# Editing a nanobody against the endonuclease RelE

The target is RelE, the mRNA-degrading endonuclease of a RelBE toxin-antitoxin system from Roseimicrobium.

Target sequence: MHEKSAASYVLEICRSRGRQFSLRDIVSRIHELHPELTEEFPSVWGDLVRRKKVRVCYTGDTLLYEVVMTSHGHHPHHKQH

Starting nanobody (the binder), numbered sequentially along the chain: QVQLVESGGGLVQPGRSLRLSCAASGYSIGGYLVAWYRQAPGKQRELVASILGNDYIMYADSVKGRFTISRDNGKNTVYLQMNSLKPEDTAVYYCNVVDLGYWGQGTQVTVSS

Modelled complex:
Amino acid sequence: MHEKSAASYVLEICRSRGRQFSLRDIVSRIHELHPELTEEFPSVWGDLVRRKKVRVCYTGDTLLYEVVMTSHGHHPHHKQH
Amino acid sequence: QVQLVESGGGLVQPGRSLRLSCAASGYSIGGYLVAWYRQAPGKQRELVASILGNDYIMYADSVKGRFTISRDNGKNTVYLQMNSLKPEDTAVYYCNVVDLGYWGQGTQVTVSS
Repeated sequence: MHEKSAASYVLEICRSRGRQFSLRDIVSRIHELHPELTEEFPSVWGDLVRRKKVRVCYTGDTLLYEVVMTSHGHHPHHKQH
Repeated sequence: QVQLVESGGGLVQPGRSLRLSCAASGYSIGGYLVAWYRQAPGKQRELVASILGNDYIMYADSVKGRFTISRDNGKNTVYLQMNSLKPEDTAVYYCNVVDLGYWGQGTQVTVSS
């Protein structure tokens, strides 16, 4: 089992989608590129949210997320436009 | 405050069916990834099924063809239809709104002769 690797891979996909992304887009990318991760994805995603690696930045008809940037390479004021 | 209430568990004989419900209150869950998990005594919690919107449905291999996840957004509820139940399906079943990290209290399913 590659749980740590799965979370890192999911984050890499998230970062590739720009500033904001939907979970549907991420799930679609995982299904296309790494279908072997499909079964464990909900657990991995829940862990990423719990560990505050991703967060909700828009709540409408669908949720939009952003990757939480916590490195010492501090970003300007607003990350969640 | 969001609450999730699971219901529909019980004691049944092998080969029978149960339908679990996960009713949400305080927040609309229709656009969210919702998952059913189960945990048997002495075992790790495992994913059973998940649904995102009405479009994307995933099942654990152990339940494919026997379990069906669905949702009724008008009732703010997600269902798990469990057919052809086996003793191995005995567990506490939990509903989880994955995006928000909300969990229900669980409902016991016991499959026993």

Every structure and binding effect described here is a computer prediction, not a measurement.

## Step 1: D99E

The starting design is the first reference, the running best against which each variant is compared. Its Asp99, in CDR3, lies against target Leu63 and Tyr65 and hydrogen-bonds to the tyrosine.

D99E is computed to be favorable. Glu99 keeps the Tyr65 hydrogen bond, adds one to target Trp45, and rests against Trp45 and Val49, although the Leu63 contact goes and binder Val98 loses touch with Trp45. The extra methylene probably lets the carboxylate reach both aromatic side chains. This variant becomes the reference.

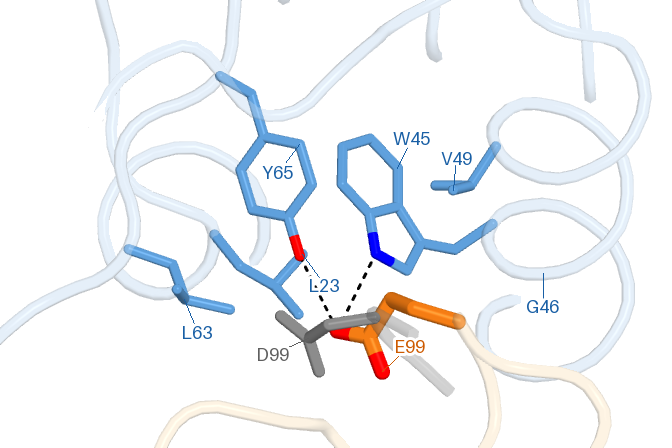
D99E, with the old side chain in gray, the new one in orange, and target residues including Trp45, Val49 and Tyr65 in blue. Each close-up shows one of several predicted models, with close polar atoms joined by dashes; the text goes by what most predictions agree on, which may be fewer bonds.

## Step 2: L52G and E99D

L52G removes a CDR2 side chain that contacts target Leu23 and Arg24. E99D shortens the glutamate that bonds to target Trp45 and Tyr65.

The pair scores far below the reference, and no reliable binding mode emerges. Trimming two contact points at once may leave too little to hold the nanobody in place, but their separate costs are unknown.

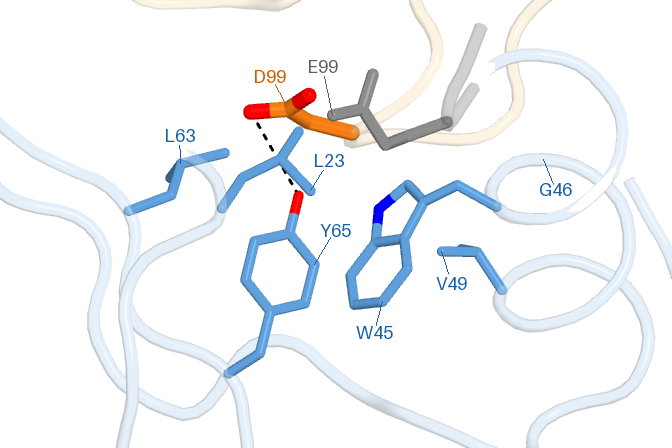
E99D near target Trp45, Val49, Leu63 and Tyr65.

## Step 3: Y56T and G101E

Binder Tyr56, in CDR2, leans on target Val27, while Gly101, in CDR3, only grazes target Arg50. They become threonine and glutamate.

The predicted effect is strongly negative, and the complex cannot be modelled with confidence. Threonine may be too short to cover Val27, or the CDR3 backbone may need glycine's flexibility. Any attraction between Glu101 and Arg50 appears not to compensate.

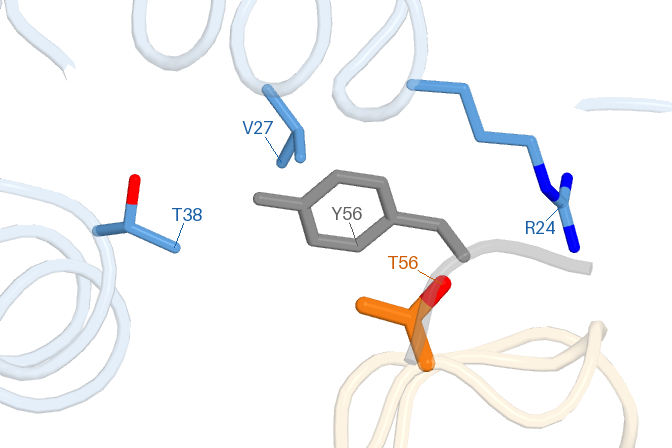
Y56T beside target Arg24, Val27 and Thr38.

## Step 4: L52G and M58F

Both edits fall in CDR2, where Leu52 meets target Leu23 and Arg24, and Met58 meets target Thr38 and Pro42.

This combination scores above the reference. The nanobody shifts on the target, leaving Gly52 just brushing Leu23 and Phe58 against Thr38. Binder framework Glu46 also approaches the like-charged target Glu39. Removing bulk at 52 while placing a rigid ring at 58 may let the loop settle better, though neither edit can be credited alone. Both are carried forward.

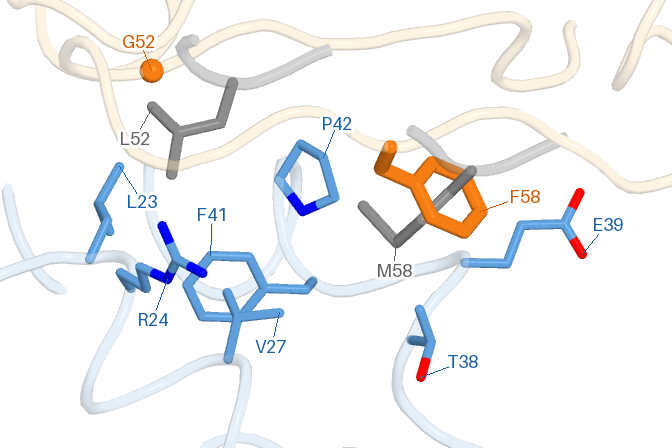
M58F and L52G facing target Leu23, Arg24, Thr38, Glu39 and Pro42.

## Step 5: N54L

Binder Asn54, in CDR2, makes only a glancing contact with target Thr62.

N54L is predicted to be beneficial. Leu54 has no lasting contact with the target, so direct packing does not explain the gain. Binder Glu46 is no longer close to target Glu39, which suggests that a small adjustment eases charge repulsion. The reference now carries D99E, L52G, M58F and N54L.

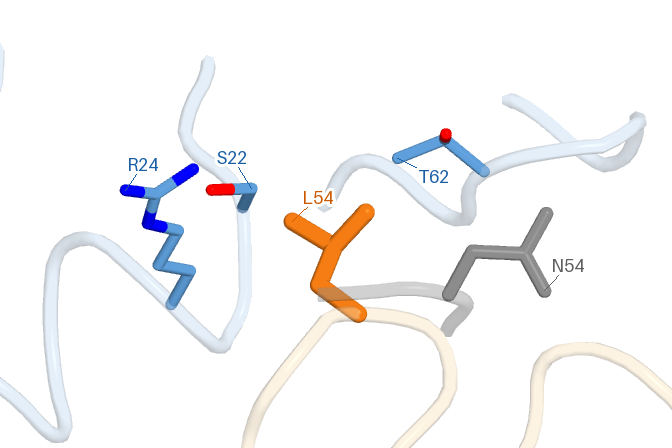
N54L near target Ser22, Arg24 and Thr62.

## Step 6: I29L

Binder Ile29 lies in CDR1 and has no persistent contact with the target.

I29L is predicted to be neutral. Leu29 also stays clear, and a new backbone hydrogen bond between binder Gly31 and target Gly60 brings no evident advantage. Exchanging similar hydrophobic residues off the interface seems to matter little, and the reference stands.

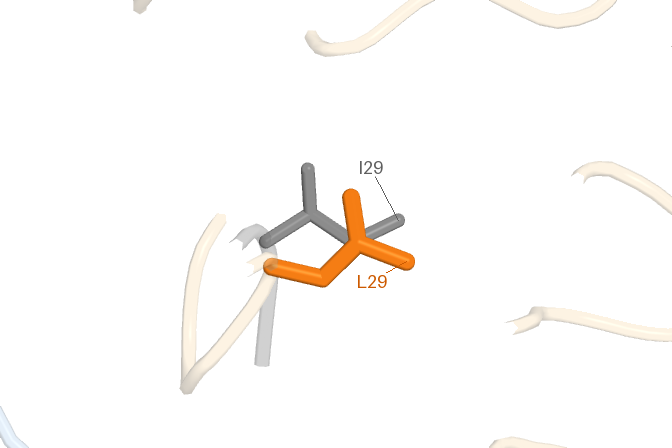
I29L, with no target residue close enough to be drawn.

## Step 7: Y56Q

This edit puts glutamine in place of binder Tyr56, whose ring sits against target Val27.

Y56Q is computed to be highly unfavorable, with no dependable placement of the nanobody. A flexible polar amide is probably a poor substitute for a broad ring on a nonpolar valine. As a single edit, it also suggests that losing Tyr56 could have been enough to cause the drop in step 3.

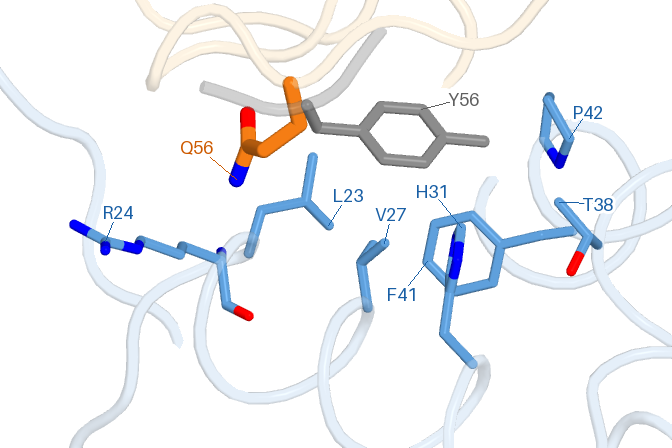
Y56Q overlaid on the earlier design's pose, near target Arg24, Val27, His31 and Thr38.

## Step 8: D55A

Binder Asp55, in CDR2, forms a salt bridge with target Arg24 in the starting design but only skims it in the reference.

D55A scores level with the reference and is not kept. Ala55 makes a packing contact with Arg24. The charge pairing apparently contributes little in the current pose, so a methyl group serves about as well.

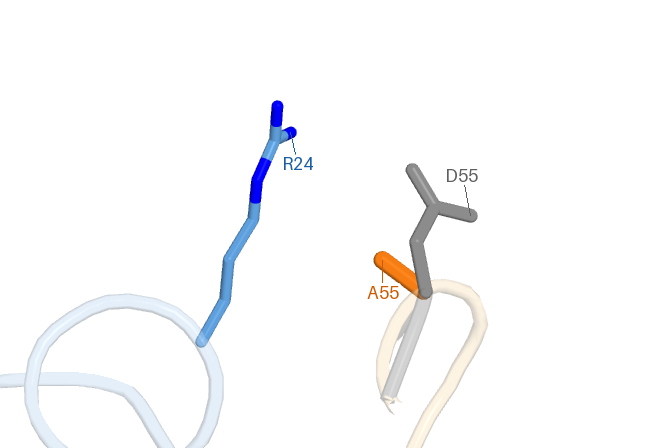
D55A next to target Arg24.

## Step 9: F58W and V98M

Both edits enlarge binder side chains. In the reference, Phe58 contacts target Thr38 and Glu39, and CDR3 Val98 contacts target Pro42 and Trp45.

Together they are predicted to be severely deleterious, and the binding geometry becomes uncertain. Either the larger indole or the longer methionine could crowd the helical surface around Pro42, and this step cannot tell which.

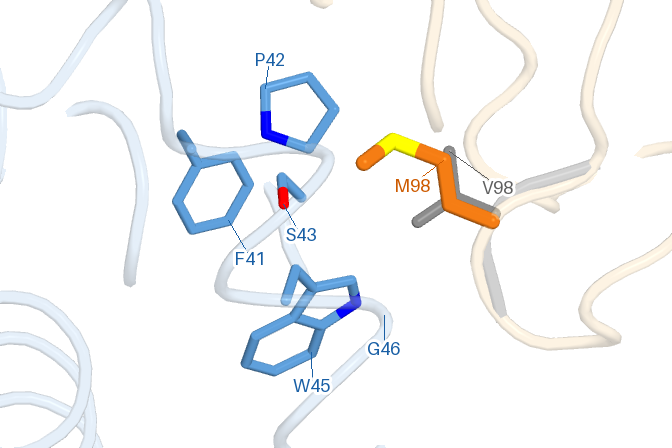
V98M overlaid on the earlier design's pose, facing target Phe41, Pro42, Ser43, Trp45 and Gly46.

## Step 10: L54D

L54D introduces a negative charge at binder Leu54, which has no steady partner on the target.

The predicted effect is negative. Yet Asp54 hydrogen-bonds to the backbone of target Leu23 and Arg24 and lies against Leu23. Stripping water from a carboxylate may cost more than these bonds return, so added contacts need not make a better design. Leu54 stays.

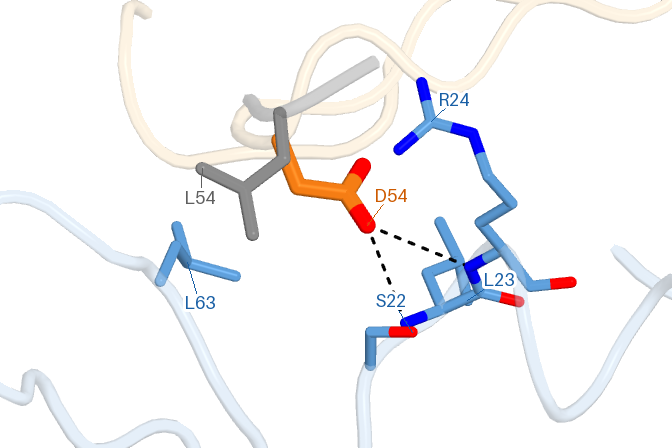
L54D with the old binder overlaid on the new pose, near target Ser22, Leu23, Arg24 and Leu63.

## Step 11: Y32S and Y56R

Two binder tyrosines are replaced: Tyr32 in CDR1, which rests on target Leu63, and Tyr56, which rests on target Val27.

The variant scores far below the reference and yields no trustworthy pose. Serine offers little surface to Leu63, while arginine would bring a positive charge to Val27, near target Arg24. The effects are confounded, but the result agrees with the earlier losses on replacing Tyr56.

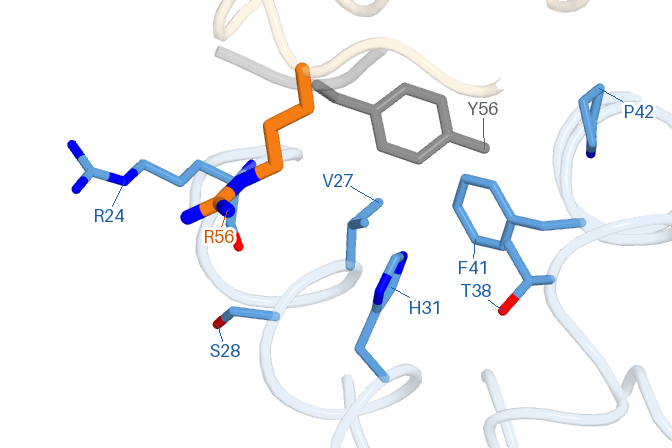
Y56R overlaid on the earlier design's pose, near target Arg24, Val27, Ser28 and His31.

## Step 12: Y32H

Here binder Tyr32 alone changes, so that histidine takes over the position next to target Leu63.

Y32H is computed to be unfavorable. His32 still reaches Leu63, while the contact with target Trp45 passes from binder Val98 to Leu33. The smaller, more polar ring probably covers the leucine less effectively, and tyrosine is retained.

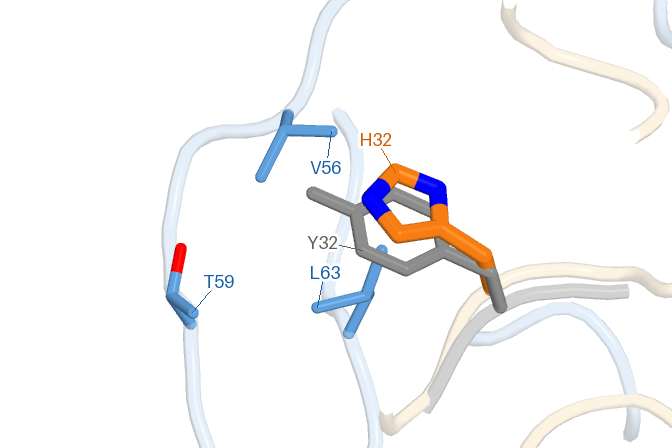
Y32H beside target Val56, Thr59 and Leu63.

## Step 13: L33R

Binder Leu33, in CDR1, nestles among target Leu23, Phe41 and Pro42.

L33R is predicted to be strongly deleterious, leaving no well-defined complex. These target residues form a hydrophobic patch, where a long, charged side chain would probably be buried without a compensating partner.

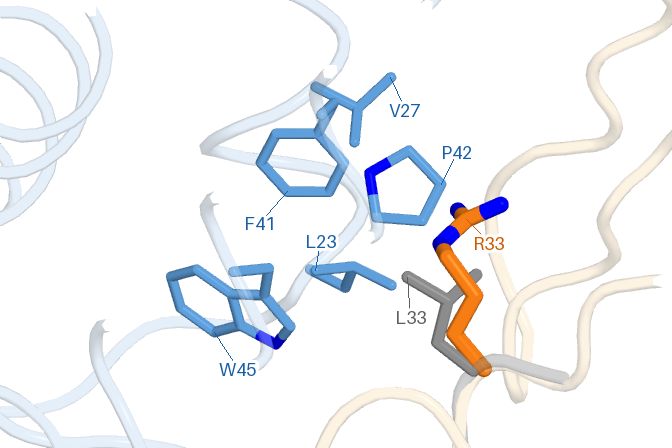
L33R overlaid on the earlier design's pose, among target Leu23, Val27, Phe41, Pro42 and Trp45.

## Step 14: G52R

G52R adds a long, basic side chain at binder Gly52, which is only in slight contact with target Leu23.

The predicted effect is sharply negative, and the nanobody finds no convincing position. Leucine fitted here before step 4, but the shifted pose may leave little room. Arginine could also be repelled by target Arg24.

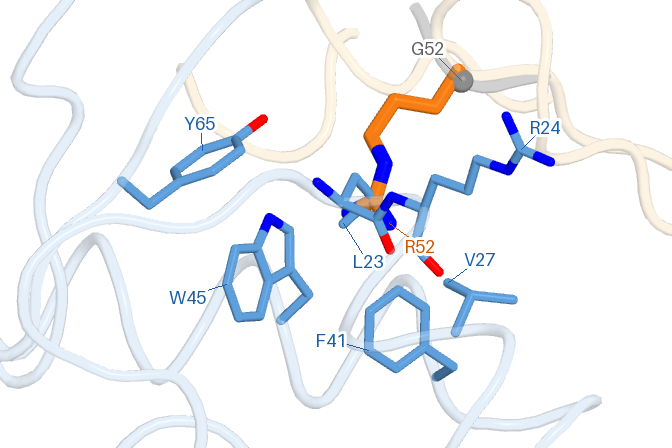
G52R overlaid on the earlier design's pose, near target Leu23, Arg24, Val27 and Phe41.

## Step 15: E99Y

Binder Glu99 hydrogen-bonds to target Trp45 and Tyr65 and lies along Trp45 and Val49. The edit exchanges it for tyrosine.

E99Y scores far below the reference, with no credible docked arrangement. Although the surroundings are aromatic, a rigid phenol ring probably cannot fit where the slender glutamate does or reproduce its hydrogen bonds.

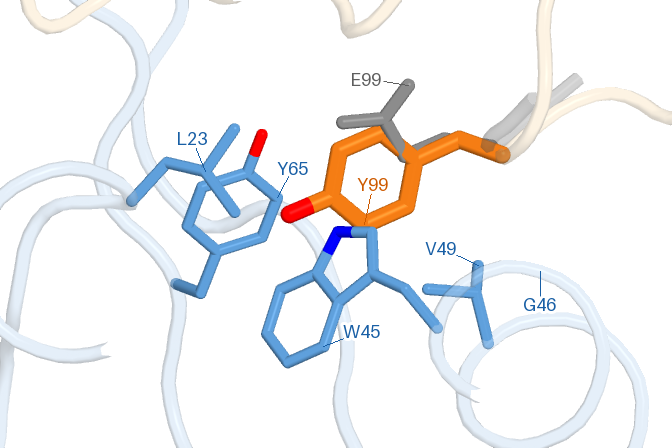
E99Y overlaid on the earlier design's pose, near target Trp45, Gly46, Val49 and Tyr65.

## Step 16: L54T

Threonine, smaller and more polar, replaces binder Leu54, which makes no sustained contact with the target.

L54T is predicted to be neutral, so the reference is unchanged. Thr54 likewise stays off the target, indicating that leucine's hydrophobic bulk is not required. Leucine and threonine both fare better than asparagine or aspartate, possibly through their effect on loop shape, though the contacts do not settle this.

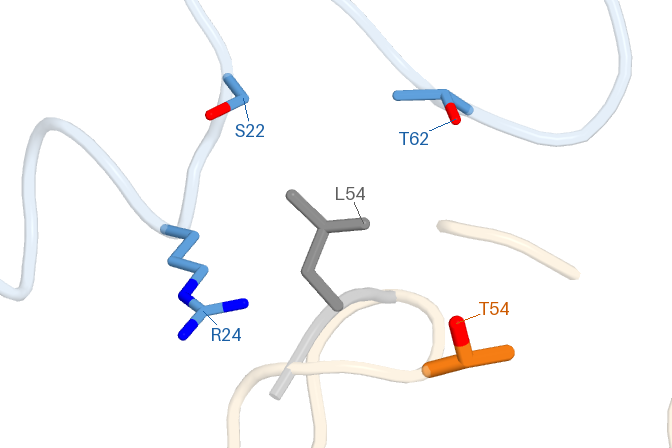
L54T near target Ser22, Arg24 and Thr62.

## Step 17: G52M

This edit gives binder Gly52, which scarcely reaches target Leu23, a flexible and uncharged side chain.

G52M is computed to be very unfavorable. Met52 contacts target Leu23, Arg24 and Val27, but the pose moves. Binder Tyr56 picks up target Ser28, while Leu33 loses Leu23 and Val98 loses Trp45. Methionine seems to act as a wedge, gaining its own contacts at the expense of the hydrophobic core. This suggests that size, and not only charge, counted against arginine.

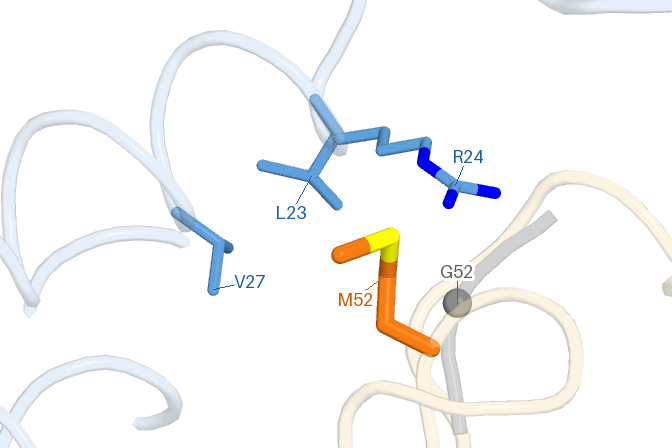
G52M against target Leu23, Arg24 and Val27.

## Step 18: F58L and E99D

F58L removes the binder ring that meets target Thr38 and Glu39. E99D shortens the side chain that spans target Trp45, Val49 and Tyr65.

The double edit scores far below the reference. Leu58 keeps Thr38 and Glu39 and adds target Pro42, whereas Asp99 holds only Tyr65. Losing the Trp45 hydrogen bond is a plausible cause, consistent with step 1, although the loss of the ring may contribute too. Neither edit is kept.

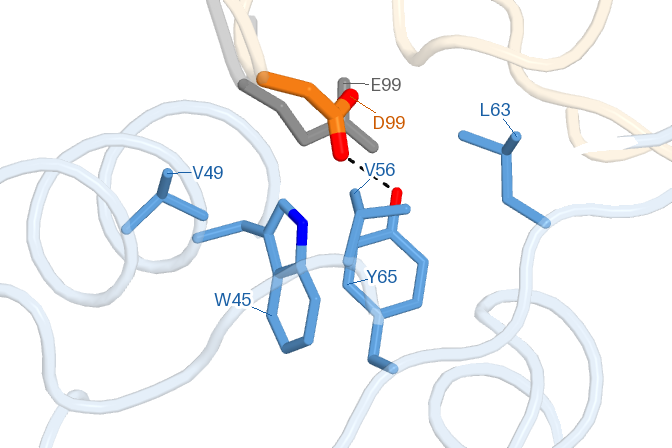
E99D near target Trp45, Val49, Leu63 and Tyr65.

## The final design

The best design overall is the reference reached in step 5, carrying L52G, N54L, M58F and D99E. It scores far above the starting nanobody, and its predicted interface is of moderate confidence.

Final sequence: QVQLVESGGGLVQPGRSLRLSCAASGYSIGGYLVAWYRQAPGKQRELVASIGGLDYIFYADSVKGRFTISRDNGKNTVYLQMNSLKPEDTAVYYCNVVELGYWGQGTQVTVSS

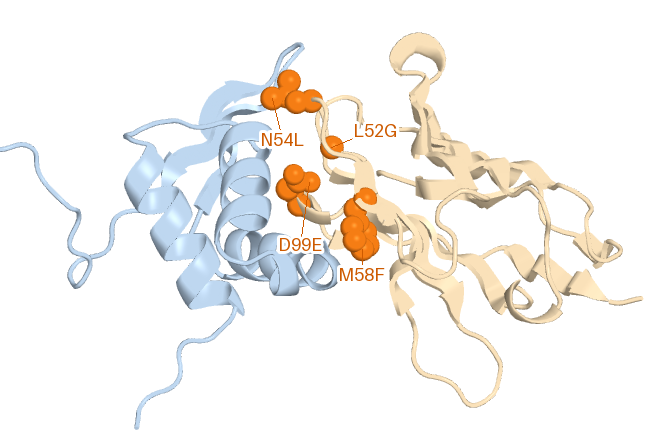
The whole final complex, with the target in pale blue, the binder in pale orange, and side chains that differ from the start as orange spheres.

## What this target wants from a binder

The predictions favor a hydrophobic center, with binder Leu33 against target Leu23, Phe41 and Pro42, and Val98 against Pro42 and Trp45. Framework Leu47, which was never varied, extends this surface to target Glu39 and Pro42. Around the center, the favored side chains are aromatic: Tyr32 on target Leu63, Tyr56 on Val27, and Phe58 on Thr38 and Glu39. The case for Phe58 and Val98 is less direct, since each was changed only alongside another edit.

The favored polar anchor is glutamate at binder position 99, long enough to hydrogen-bond to both target Trp45 and Tyr65. With Phe58 present, glycine is preferred at 52, apparently because it leaves room for the core to close. Binder positions 29, 54 and 55 allow some variation, with leucine or threonine preferred at 54.

The predictions argue against arginine at binder position 33, long side chains at 52 in this pose, smaller polar replacements for Tyr32 or Tyr56, aspartate or asparagine at 54, and aspartate or tyrosine at 99. They also caution against judging an edit by its new contacts alone, since keeping the hydrophobic center seated appears to matter more.